The target was a DUF7079 domain-containing protein from Pseudomonas: MSTVDADRLRVWQALSEFFLDTDVDLSFDGVVQRLAQSGYTPDQVQSILWNEVYPVLHSNLQSMAGEWAGWSDAFLEAHLVVRPYSPGMPARGRIGAEISRCWDEVLTRWARLKTS

The starting design was a 71-residue minibinder: MSERLRRIRDSLPERYREDFDRIYGFAEARAARGGDEREVLRKYRERKHRVLGGYPPEMERVVDFMIAEVQ

Computed backbone of the complex, before any changes:
């Protein structure tokens, strides 16, 4: 079982917030802070979101009452796979649109941190 | 939980009772951290509508009742 880079695991944990079956908007400032401290660029994080996190965690939003408290580091390490950078292509459908909404809001807030 | 809400929960098919408990438990947990339980449930419902288009009809009524009953 391979050990994932600690910064990658932090990005995975931060992005996983979007997939909790809850009112996730309260988490966006915390997500921005964790991503800004990760050492990854917004483009790299977008690649991680759509290519590594979304394929595994989107199913949580397909259930009527999914996970709402969070996933452990061990769970994410066991189920997510590190992939080489590839441009992140948003998924289609309602869940893809909701994750895009979350990501766009986080990007906006992240950009404001850089200009303030 | 009110006695009326418990009766509604207990009358649900078994498959929906687990979902009821998760939804109610989520709202309680968020409210315990200083939130308004009714507003938490309302926002949760709004997101569920964006993501799935809502709940099955039976659960829609139950969630509406839950929102009305919590204080």
């Amino acid at each position: 079982m391979s050990t994932v880079d600690a910064d990658r695991l932090r990005v995975w944990q931060a992005l996983s917030e979007f997939f909790l079956d809850t009112d996730v908007d309260l988490s966006f400032d915390g997500v921005v802070q964790r991503l800004a401290q990760s050492g990854y660029t917004p483009d790299q994080v977008q690649s991680i979101l759509w290519n590594e996190v979304y394929p595994v965690l989107h199913s949580n939003l397909q259930s009527m009452a999914g996970e709402w408290a969070g996933w452990s580091d061990a769970f994410l390490e066991a189920h997510l796979v590190v992939r080489p950078y590839s441009p992140g292509m948003p998924a289609r459908g309602r869940i893809g649109a909701e994750i895009s909404r979350c990501w766009d809001e986080v990007l906006t807030r992240w950009a404001r941190l850089k200009t303030s | 939980m009110s006695e009326r809400l418990r009766r509604i929960r207990d009358s649900l098919p078994e498959r929906y009772r687990e979902d009821f408990d998760r939804i109610y438990g989520f709202a309680e947990a968020r409210a315990a951290r200083g939130g308004d339980e009714r507003e938490v449930l309302r926002k949760y419902r709004e997101r569920k509508h964006r993501v799935l288009g809502g709940y099955p009809p039976e659960m829609e009524r139950v969630v509406d009742f839950m929102i009305a009953e919590v204080q």

The site had three main parts: target residues Phe18 to Leu26, with the acidic Asp21 and Asp23; Leu61 to Trp68, with a loop presenting Met64 and Ala65; and a helix carrying Arg94, Glu98 and Arg101. The binder faced it mainly with its second and third helices. None of these binders was made or assayed, so all structures and binding effects are predictions.

## Design 1

R30Y/K43E/H49N/V51E had a strongly negative predicted effect, leaving no reliable binding arrangement. The binder's Arg30 had hydrogen-bonded to target Thr22 and paired with Asp23, while its Val51 lay against target Glu98. Binder Lys43 and His49 had only grazed Asp23 and Arg94. Both new glutamates would face acidic residues, so repulsion is plausible, though no mutation was isolated.

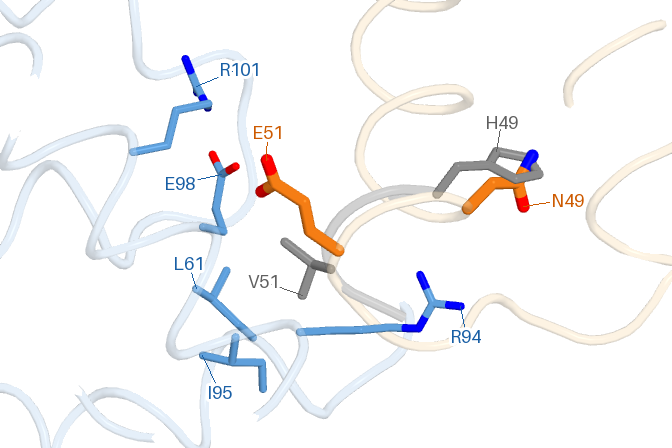
V51E and H49N are overlaid on the earlier pose near target Arg94, Glu98 and Arg101, with old side chains gray, new ones orange and target residues blue. These views use one predicted model apiece and draw its polar contacts as dashes; the text goes by what most predictions agree on, which may be fewer bonds.

## Design 2

For F26L/Y55P the predicted effect was positive, and this became the best design so far. Leucine kept the phenylalanine's contacts with target Thr22 and Trp68, and the loop proline still met target Met64, so neither aromatic ring seemed necessary. The backbone of binder Arg22 gained a hydrogen bond to Trp68, and binder Lys43 settled against Asp23. However, binder Arg30 lost both polar interactions and Tyr44 its hydrogen bond to target Asp21, so the contacts only partly explain the gain.

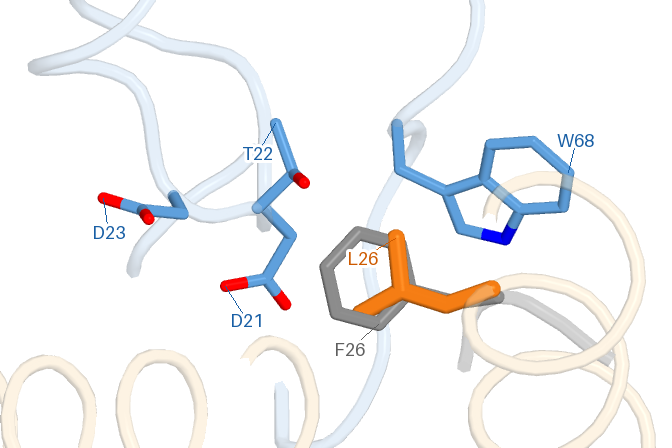
F26L is shown with target Thr22 and Trp68.

## Design 3

R47W was strongly negative in the prediction, and no dependable complex emerged. The binder's Arg47, on helix 3, had hydrogen-bonded to the backbone of target Phe18 and Leu20, touched Val24 and formed a salt bridge with Glu98, despite the like charge of nearby Arg101. A rigid, neutral indole presumably could not replace a guanidinium serving so many partners.

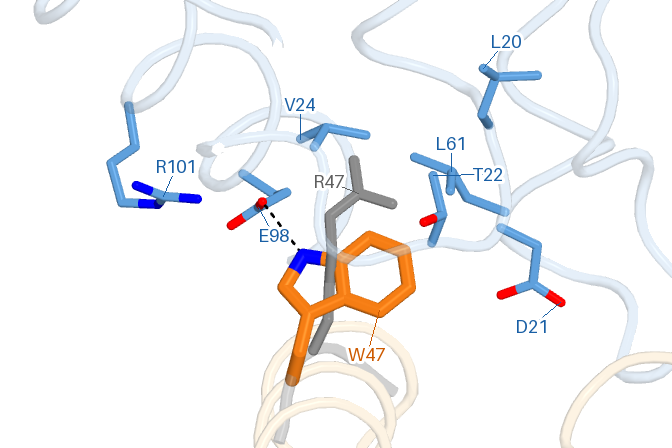
R47W is shown among target Leu20, Val24, Glu98 and Arg101.

## Design 4

The predicted effect of V40I was negative. The valine, on helix 3, had brushed target Thr22 and Asp23, but isoleucine made no consistent contact. Binder Tyr44 lost its packing against target Asp21, while binder Arg30 and Arg47 gained hydrogen bonds to the backbone of Trp68 and Thr22, respectively. These shifts do not clearly explain the decline.

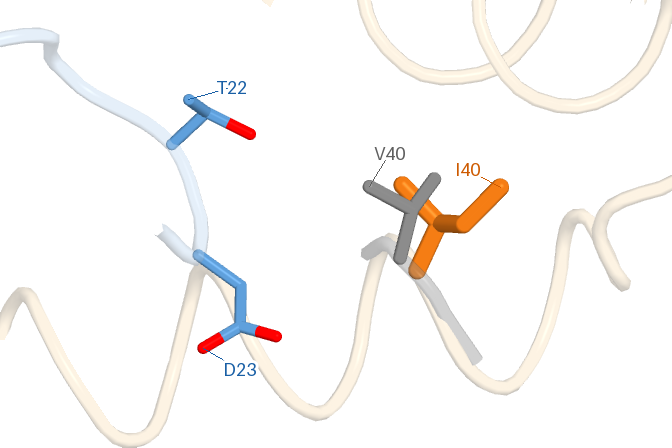
V40I is shown beside target Thr22 and Asp23.

## Design 5

With D19N/R22K/Y44H/R47D, the predicted effect was sharply negative and the binder could not be placed reliably. Binder Asp19, Arg22 and Tyr44 had all engaged the target's Met64–Ala65 segment, the last two through hydrogen bonds to its backbone. Aspartate at 47 would also put a short acid where arginine had paired with target Glu98. That reversal is a likely contributor, though all four mutations came together.

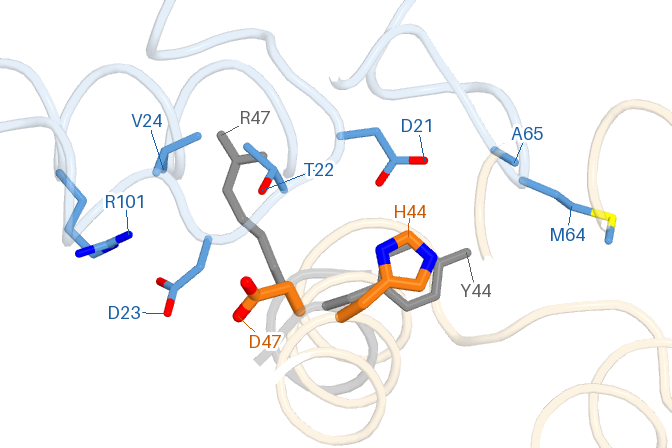
R47D and Y44H are shown with target Asp21, Val24, Met64 and Arg101.

## Design 6

G53S had a positive predicted effect and joined F26L/Y55P in the best design so far. In the loop after helix 3, glycine had scarcely reached target Arg94, whereas serine rested against it. The small side chain probably added contact surface, and may also have restrained the loop.

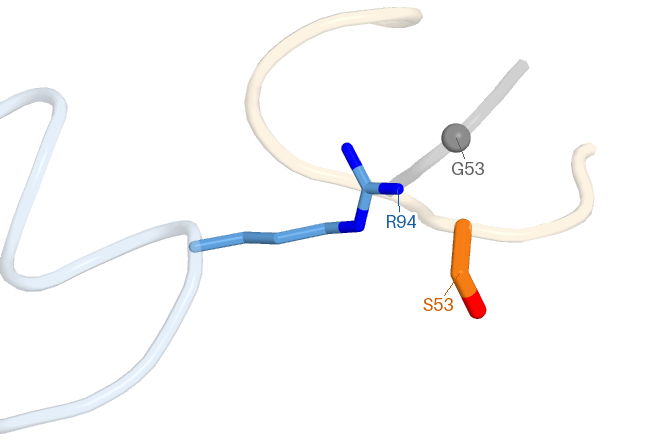
G53S is shown next to target Arg94.

## Design 7

R22H/M59L produced a large negative effect in the prediction. Binder Arg22 had lain along target Ala65 and Gly66, hydrogen-bonding to the Ala65 backbone. Histidine gave up that bond and bonded to target Asp21 and Trp68. On helix 4, leucine only grazed the target Met64 that methionine had contacted, and binder Asp19 and Ile23 left Ala65. Despite new contacts elsewhere, the hold on this target loop may have loosened.

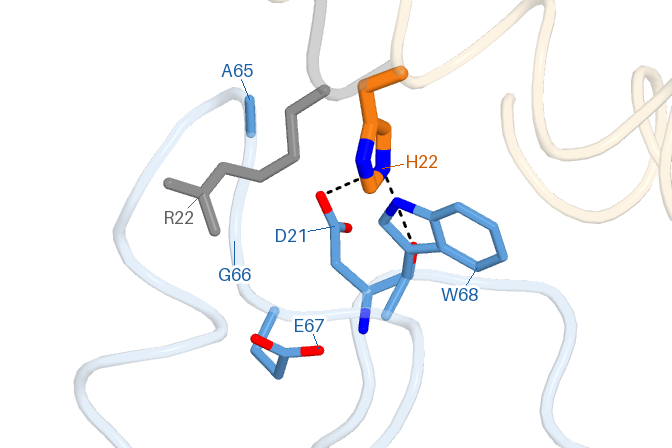
R22H is shown with target Asp21, Ala65, Gly66 and Trp68.

## Design 8

The prediction for L26R/K48Q/R50F/P56N was strongly negative, with no trustworthy placement. Binder Lys48 had paired with target Asp21 and hydrogen-bonded to the Ser63 backbone, and binder Arg50 had paired with Glu98. Neutral replacements could form neither salt bridge, and arginine brought charge to the binder's hydrophobic contact with Thr22 and Trp68. Binder Pro56 had been marginal to the interface.

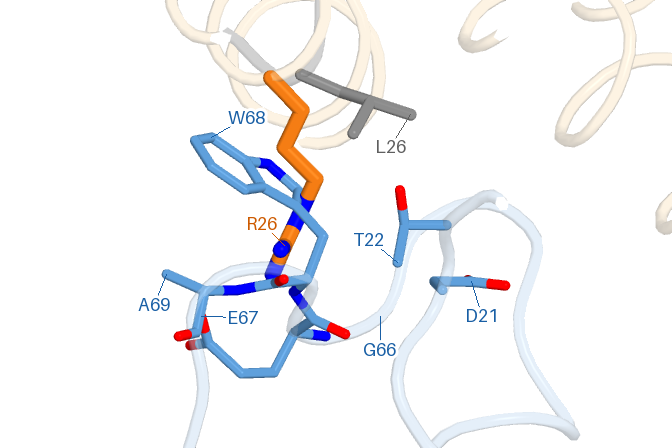
L26R is superimposed on the earlier pose near target Thr22 and Trp68.

## Design 9

L26Q/K43Y/L52D/M59R had a markedly negative predicted effect and yielded no convincing complex. Three hydrophobic binder residues became polar or charged: Leu26 against target Thr22 and Trp68, Leu52 against Gln62, and Met59 against Met64. Tyrosine also removed a positive charge beside target Asp23. Lost nonpolar packing is a reasonable but unproven explanation.

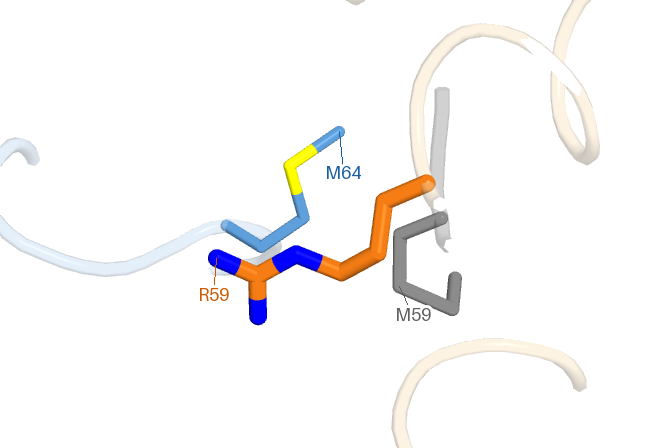
M59R is overlaid on the earlier pose beside target Met64.

## Design 10

K43E/K48E was heavily negative in the prediction, leaving the binding mode unresolved. Binder Lys43 had sat against target Asp23, and Lys48 had linked Asp21, Ser63 and Met64. Two glutamates facing two aspartates would probably turn attraction into repulsion.

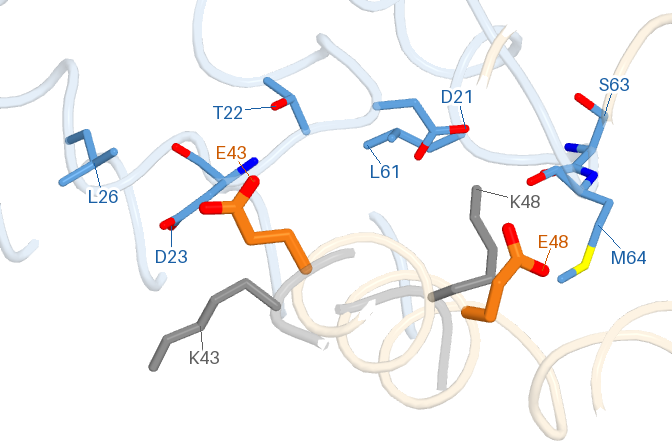
K48E and K43E are laid over the earlier pose near target Asp21, Asp23 and Ser63.

## Design 11

For R22E/K48G/R50Q/L52F, the predicted effect was large and negative, and no reliable arrangement was found. Glutamate could not donate binder Arg22's hydrogen bond to the target Ala65 backbone, while glycine and glutamine removed the charges paired with target Asp21 and Glu98. Phenylalanine added bulk beside target Gln62. Any of these could have contributed.

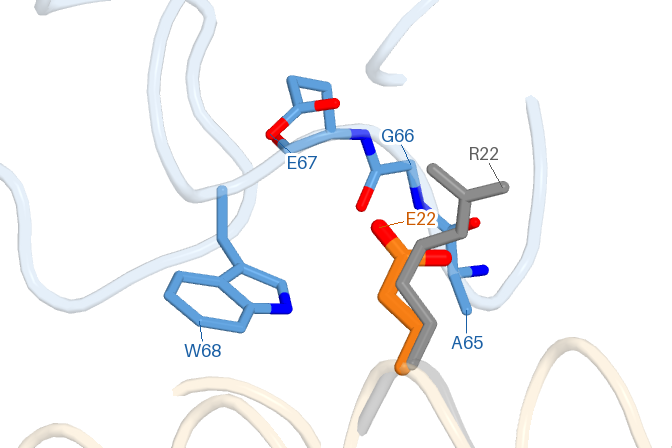
R22E is placed on the earlier pose alongside target Ala65 to Trp68.

## Design 12

L26Y/K43Q/H49Y/R50Y gave a strongly negative predicted effect, without a credible docked structure. It removed the binder's positive charges beside target Asp23 and Glu98, and set tyrosines near Trp68 and Arg94. Bulk alone is a weak explanation at binder position 26, where phenylalanine had fitted, so the lost charges may have mattered more.

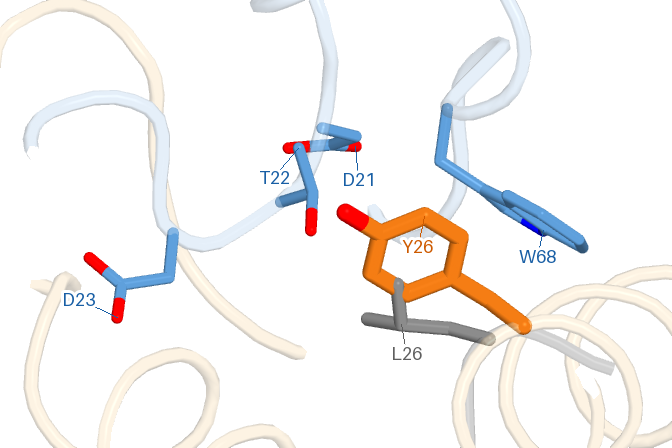
L26Y is superimposed on the earlier pose by target Thr22 and Trp68.

## Design 13

R30Y alone had a large negative predicted effect. By now binder Arg30 only skimmed target Thr22, Asp23 and Leu26. Tyrosine leaned on the target's Leu26, while binder Ser53 lost its contact with Arg94 across the interface. The ring may have shifted the binder, but the contacts hardly explain so large a drop.

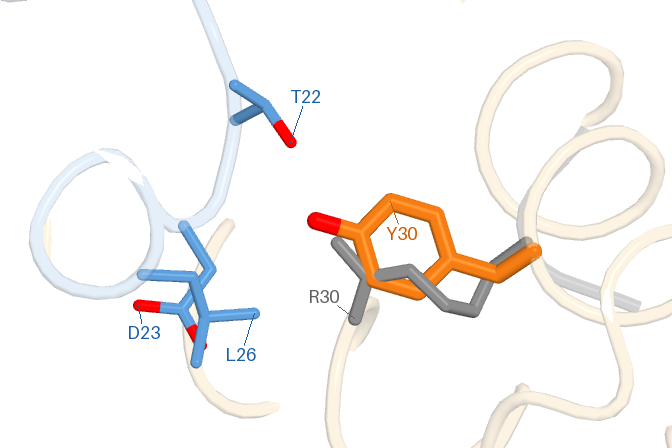
R30Y is shown with target Thr22, Asp23 and Leu26.

## Design 14

The predicted effect of I8V/R30E/V40I/G54S was positive, making this the best design so far. Binder Ile40 now rested on target Asp23, and binder Leu52 gained contact with Met64. Positions 8, 30 and 54 made no consistent target contact, so Arg30 was apparently dispensable. V40I had been unfavorable alone in design 4; its effect may depend on context, or the other mutations may have outweighed it.

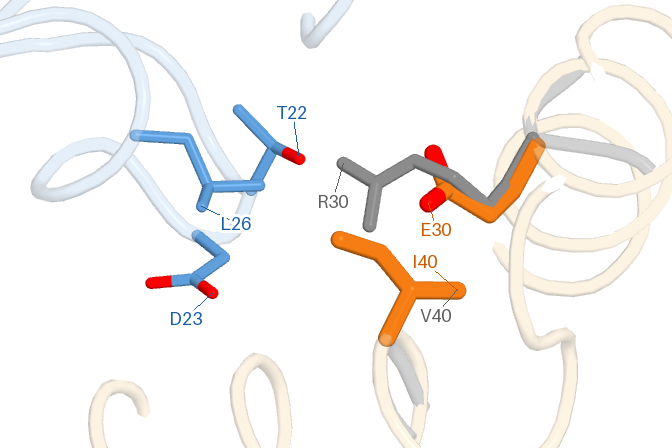
V40I and R30E are shown near target Thr22, Asp23 and Leu26.

## Design 15

A29K/I40L/R47E/P56E came out strongly negative in the prediction, with no dependable placement. Glutamate reversed the charge of binder Arg47 beside target Glu98 and could not donate its hydrogen bonds, a likely cost given designs 3 and 5. Lysine also replaced the small alanine against target Trp68, while the other mutations altered contacts with Asp23 and, marginally, Met64.

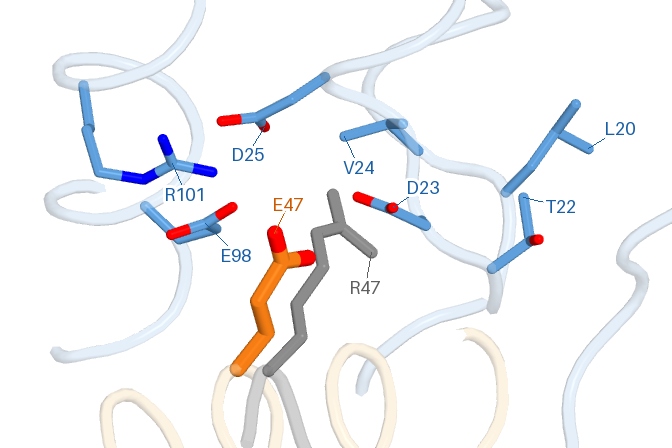
R47E is overlaid on the earlier pose among target Leu20, Val24, Glu98 and Arg101.

## Design 16

D19M/R22Q/G25V/M59F had a negative predicted effect. Binder Met19 and Phe59 both met target Met64, Val25 reached Trp68, and Tyr44 regained its hydrogen bond to Asp21. However, glutamine at 22 bonded to Asp21 instead of the Ala65 backbone, binder Ile23 left Ala65, and binder Leu26 lost Thr22 and Trp68. The new contacts apparently did not make up for these losses.

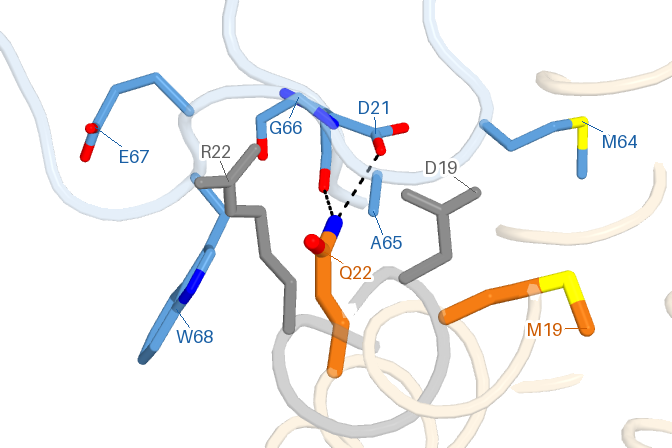
R22Q and D19M are shown with target Asp21, Met64, Ala65 and Trp68.

## What the target wants

Design 14 was the best overall, carrying I8V/F26L/R30E/V40I/G53S/G54S/Y55P. Its predicted binding was far better than the start's, with a confidently modelled interface.

Its sequence was: MSERLRRVRDSLPERYREDFDRIYGLAEAEAARGGDEREILRKYRERKHRVLSSPPPEMERVVDFMIAEVQ

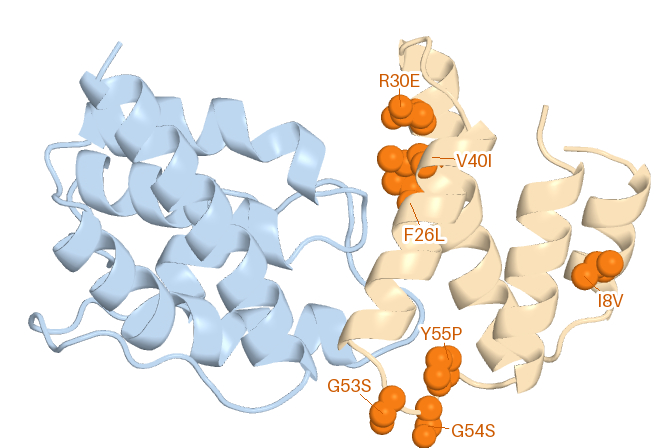
The final complex is shown with the target pale blue, the binder pale orange and side chains that differ from the start as orange spheres.

The predictions favor a basic face on binder helix 3. The clearest case is Arg47, joining the target's Phe18 and Leu20 backbone to Glu98. Lys43, Lys48 and Arg50 complement target Asp23, Asp21 and Glu98, although they were only changed in combinations.

Along the target's Met64–Trp68 loop, the predictions favor binder Arg22 and Tyr44 for hydrogen bonds to the backbone. Nonpolar side chains supply the packing, with binder Leu26 and Ala29 against Trp68, and Leu52 and Met59 against Met64. A small serine at 53 suits target Arg94.

They argue against replacing Arg47, placing acids at 43, 48 or 51, making the hydrophobic contacts polar, or putting tyrosine at 30. Extra contacts alone did not ensure better predicted binding.